Scientist: Our target is bS6, a protein of the bacterial small ribosomal subunit. The site is a beta-sheet face with neighbouring loops and helices, and the binder is a nanobody, numbered sequentially along its chain.

Target: MRNYEVIFIIHPELDETASTALIEKVQGWITGAGGTVEKTDVWGKRTMAYSIRKQREGNYVYMQVAMPPAFVNELSTNLRLTEPVLRYLITAIG

Starting binder: QVQLVESGGGLVQAGGSLRLSCAASGFTDSKGYMAWYRQAPGKQRELVAAIIFEDLRLYADFVKGRFTISRGNAKNTVYLQMNSLSVEDTAVYYCATVEGRGGDVYDRYWGQGTQVTVSS

Colleague: All structures and binding outcomes here come from computation, not measurement.

Scientist: How do the binder swaps L58→T in CDR2 and R108→W in CDR3 compare with our baseline, the starting design?

Colleague: The pair probably underperforms it. Binder L58 lies against target W43 and Y60, while R108 forms a salt bridge with target E5 and hydrogen bonds with T91 and A92. The variant cannot be placed reliably, so its contacts are unknown.

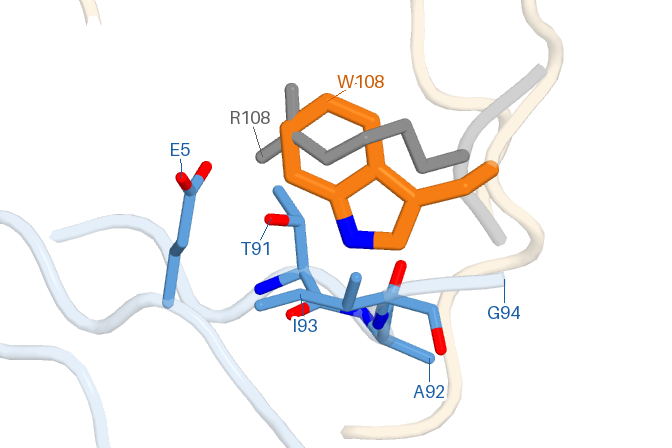
R108→W overlaid on the earlier pose near target E5, T91 and A92, with the old side chain gray, the new orange and the target blue. Each close-up shows one of several predicted models, with close polar atoms joined by dashes; the text goes by what most predictions agree on, which may be fewer bonds.

Scientist: Does Y33→V in CDR1 cost affinity?

Colleague: No, predicted affinity is preserved, and the baseline stands. Valine gives up tyrosine's packing against target L89, though a new contact between binder R108 and target T91 may compensate.

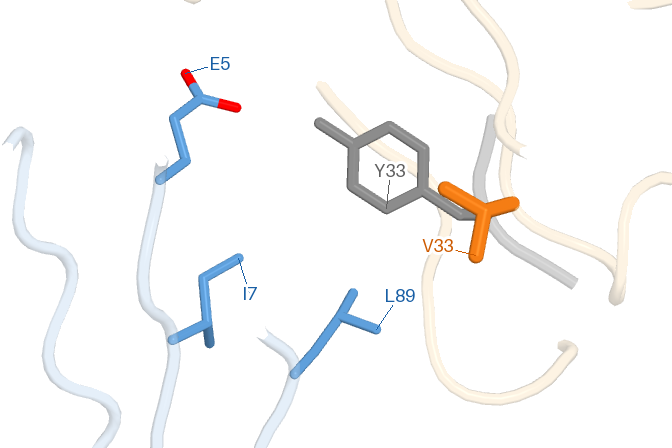
Y33→V beside target E5, I7 and L89.

Scientist: Would you anticipate weaker binding with V105→F and R108→L in CDR3?

Colleague: No, comparable binding is expected, and neither is kept. Phenylalanine meets target V72 as valine does. Leucine loses arginine's salt bridge and hydrogen bonds, while binder L56 gains target M48. The contacts don't clearly explain why this evens out.

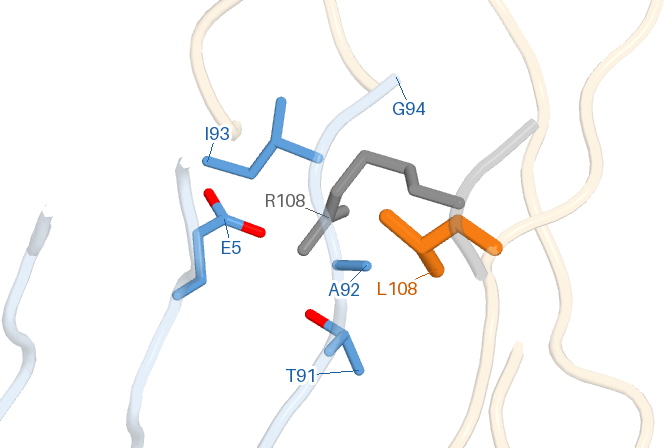
R108→L near target E5, T91 and A92.

Scientist: Which way does affinity move with L58→Y in CDR2 and D107→Y in CDR3?

Colleague: Upward, in the prediction, so both enter the baseline. Binder Y58 still packs against target W43 and Y60, and adds a hydrogen bond to D41 that leucine's side chain cannot make. Binder Y107 rests on target A92, which aspartate only grazes. Either swap could be responsible.

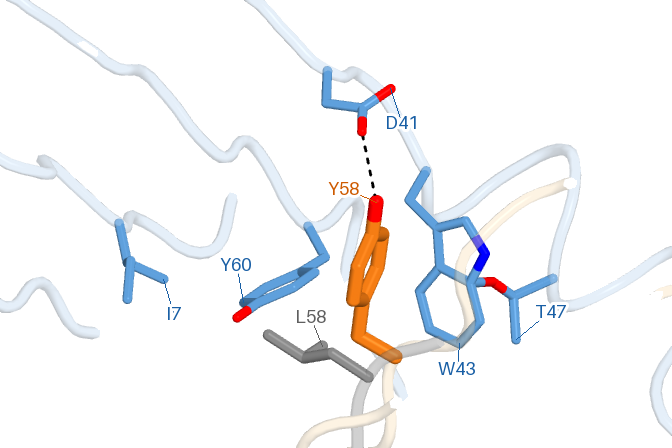
L58→Y among target D41, W43 and Y60.

Scientist: Do L56→G in CDR2 and D104→A in CDR3 favour binding or disfavour it?

Colleague: They are predicted to favour it, and both carry forward. Yet glycine gives up leucine's packing on target I9, and alanine loses aspartate's hydrogen bond to target S76, merely brushing that helix. Removing a charge that is costly to bury might help, but the contacts don't explain the gain.

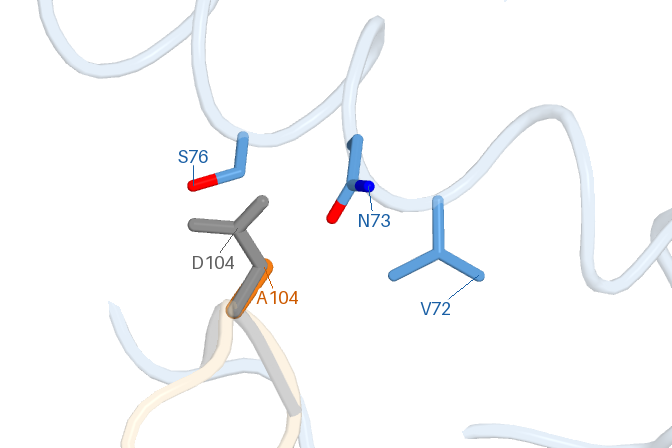
D104→A beside target V72, N73 and S76.

Scientist: Would it bind better or worse after Y58→N?

Colleague: Neither; modelled binding is similar, so tyrosine stays. In this baseline, tyrosine packs against target D41 and W43. Asparagine both touches and hydrogen-bonds to W43, perhaps offsetting the lost ring.

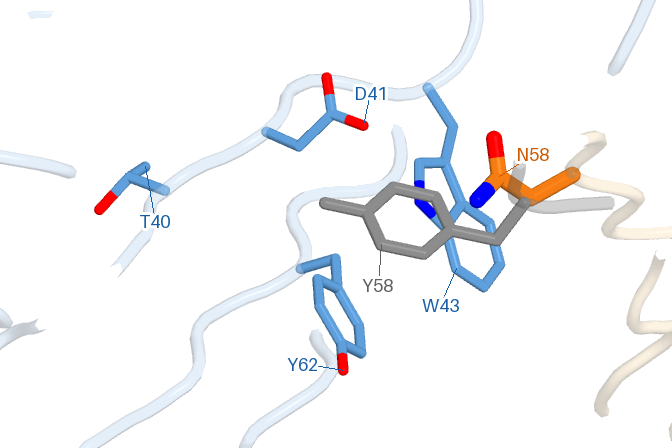
Y58→N near target D41, W43 and Y62.

Scientist: Evaluate V98→S in CDR3 against the baseline.

Colleague: It is predicted to outperform the baseline, and replaces it. Serine keeps valine's contact with target T91 and adds a hydrogen bond, plausibly because a small hydroxyl suits threonine. Binder R108 trades its own hydrogen bond to T91 for packing and gains a backbone bond to target A92, while binder V105 picks up target I90.

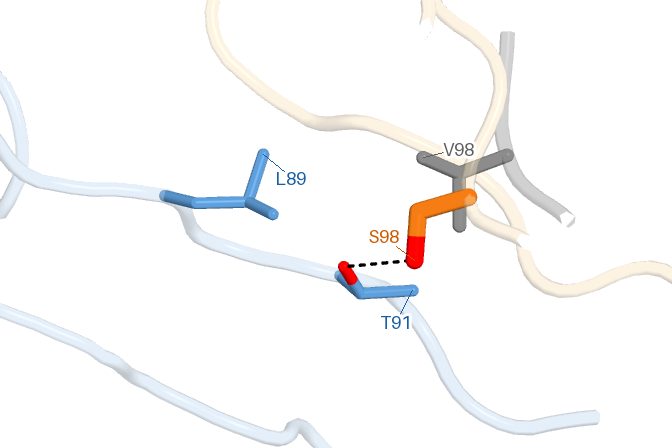
V98→S beside target L89 and T91.

Scientist: Does the G102→S variant, in CDR3, lose affinity?

Colleague: Yes, the predicted loss is large, so glycine stays. Neither residue holds a steady target contact, but binder I52 shifts from target L89 to W43, and binder S98 and Y107 lose packing on target T91 and A92. The loop may need a backbone shape that glycine adopts more easily.

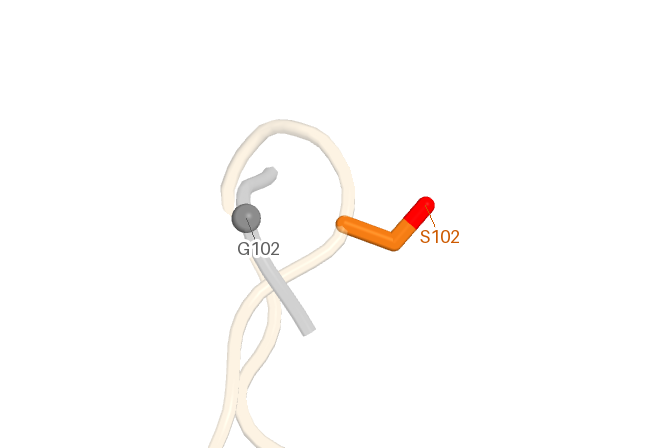
G102→S, with the old binder overlaid on the new pose and no target residue close enough to draw.

Scientist: Would you expect G100→E, also in CDR3, to bind less well?

Colleague: Yes, weaker binding is expected, and the swap is dropped. Neither residue steadily engages the target, so contacts offer no explanation. Reduced flexibility or the added charge might matter.

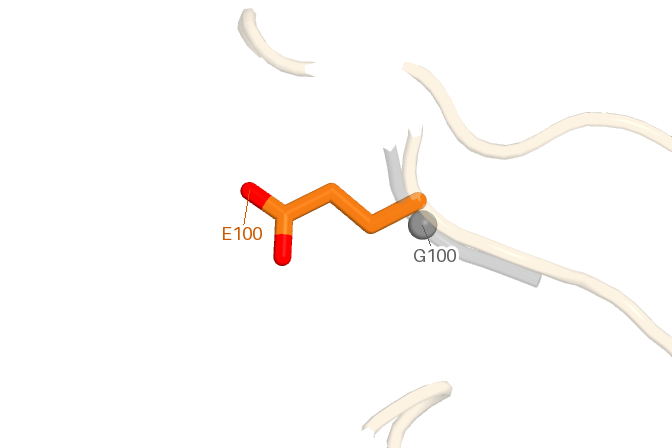
G100→E, with no target residue within drawing range.

Scientist: Where does affinity go with G103→E in the same loop?

Colleague: Predicted affinity stays put, as does the baseline. Neither residue has a lasting target contact, and this position apparently accommodates glutamate better than position 100.

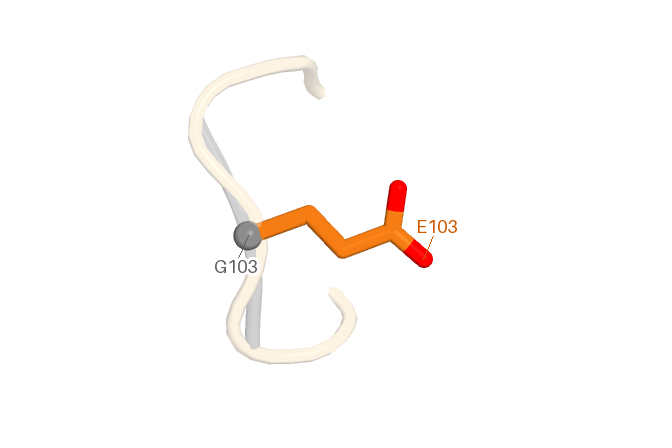
G103→E, with no target residue near enough to show.

Scientist: Does pairing R57→K in CDR2 with G100→E help binding or hinder it?

Colleague: It hinders predicted binding, so the pair is set aside. Position 57 loses its backbone hydrogen bond to target T47, binder I52 leaves target L89, and the glutamate again finds no partner. Since G100→E does worse alone, lysine need not be the cause.

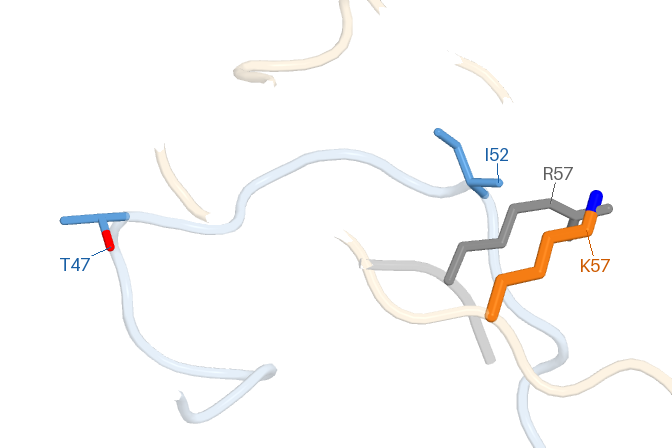
R57→K near target T47 and target I52.

Scientist: Would binding be better or worse with R57→K plus E99→V in CDR3?

Colleague: Better, as modelled, and both join the baseline. Lysine only skims target T47, without the hydrogen bond, and binder A50 gains packing on target W43. Neither residue at 99 makes steady contact. Removing its charge may help the loop, but this step doesn't isolate that.

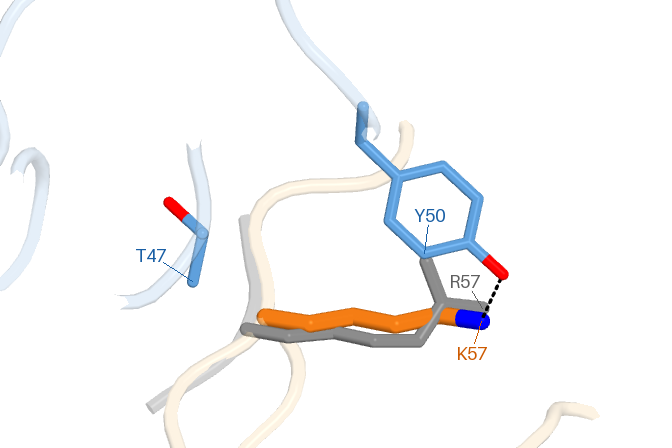
R57→K near target T47 and Y50.

Scientist: How does Y33→D in CDR1 measure up against the baseline?

Colleague: It probably falls far short, and is discarded. Tyrosine now covers target I7 and L89, whereas aspartate hardly reaches L89. Binder A50 and I52 also lose packing on target W43 and L89. Given valine's tolerance in the starting design, the trouble may be charge beside a hydrophobic patch, though the baseline has changed too.

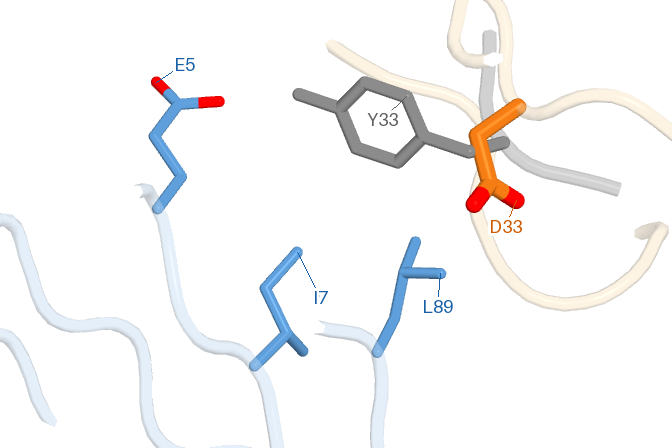
Y33→D beside target E5, I7 and L89.

Scientist: Is affinity lost with S30→G in CDR1 and Y106→D in CDR3?

Colleague: Yes, computed affinity drops sharply, and neither is retained. Glycine loses serine's faint touch on target L89. Aspartate keeps tyrosine's backbone bonds to target I90 and A92 and its L89 contact, adding T91, but binder K31 and Y33 come off L89. Charge near that patch is again a suspect, although the swaps aren't separated.

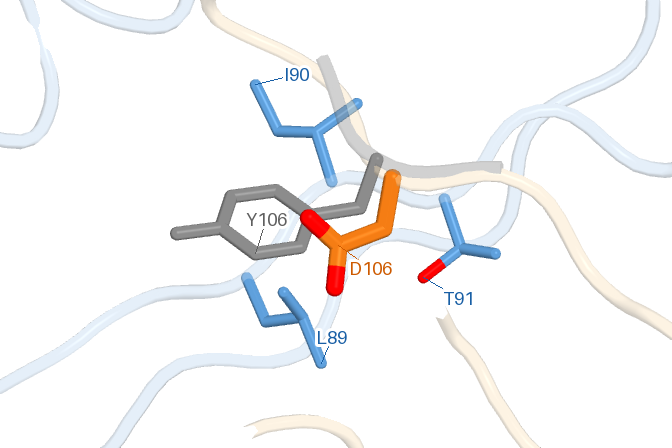
Y106→D along target L89, I90 and T91.

Scientist: Would you anticipate poorer binding from K31→I in CDR1 with R108→V in CDR3?

Colleague: Yes, poorer binding is predicted, so the baseline holds. Isoleucine loses lysine's packing on target L89. Valine keeps only target I93, giving up the E5 salt bridge, T91 packing and A92 backbone bond. Since an earlier variant loses that bridge without apparent cost, it may not be the whole explanation.

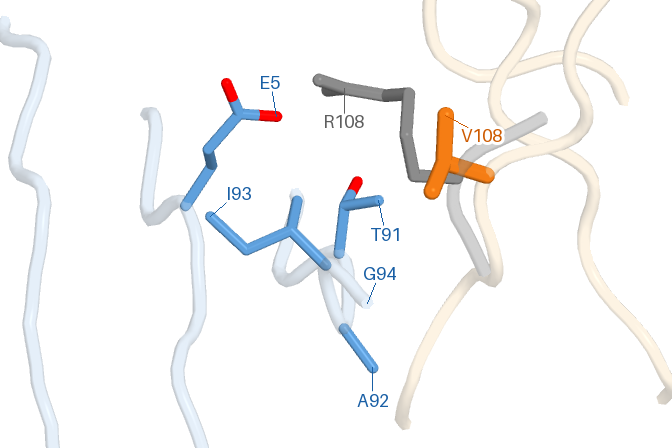
R108→V near target E5, T91, A92 and I93.

Scientist: Which direction does affinity take with Y59→E in CDR2 and S98→R in CDR3?

Colleague: Steeply downward, by prediction, and both are dropped. Glutamate loses tyrosine's light contact with target R46. Arginine keeps the bond to target T91 and adds L89 packing and a bond to I90's backbone. However, binder K31, Y33 and A50 lose target L89, I7 and W43, respectively. Arginine's bulk may disturb the fit, though either swap could contribute.

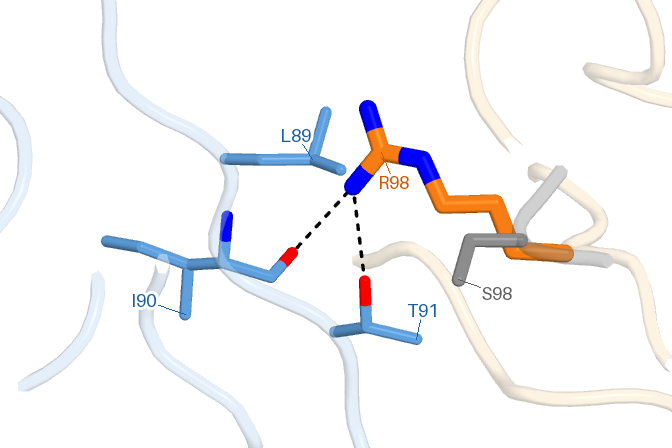
S98→R beside target L89, I90 and T91.

Scientist: Which design is best overall?

Colleague: The one carrying L56→G, R57→K, L58→Y, V98→S, E99→V, D104→A and D107→Y. Its interface is confidently modelled, and its predicted binding is far better than the start's.

Final binder: QVQLVESGGGLVQAGGSLRLSCAASGFTDSKGYMAWYRQAPGKQRELVAAIIFEDGKYYADFVKGRFTISRGNAKNTVYLQMNSLSVEDTAVYYCATSVGRGGAVYYRYWGQGTQVTVSS

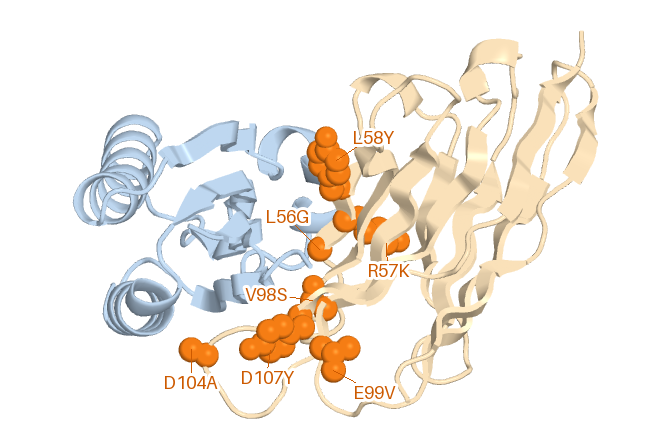
The final complex, with the target pale blue, the binder pale orange and changed side chains as orange spheres.

Scientist: So what does this target want from a binder?

Colleague: The predictions favour aromatic and nonpolar cover for its sheet, with binder Y33, I52 and F53 over target I7, I9, Y60 and L89. In CDR3, Y106 and R108 pair backbone to backbone with the target strand at I90 and A92, flanked by packing from binder V105 and Y107.

Polar partners surround that core. A small hydroxyl at binder 98 suits target T91, and binder 58 accepts tyrosine or asparagine beside target W43. Binder R108, E54 and D61 form salt bridges with target E5, R87 and R46, respectively, though no step isolates their value.

The predictions also favour keeping binder G100 and G102, and avoiding aspartate at 33. Less certainly, because those swaps come paired, they argue against aspartate at 106 and a bulky residue at 98.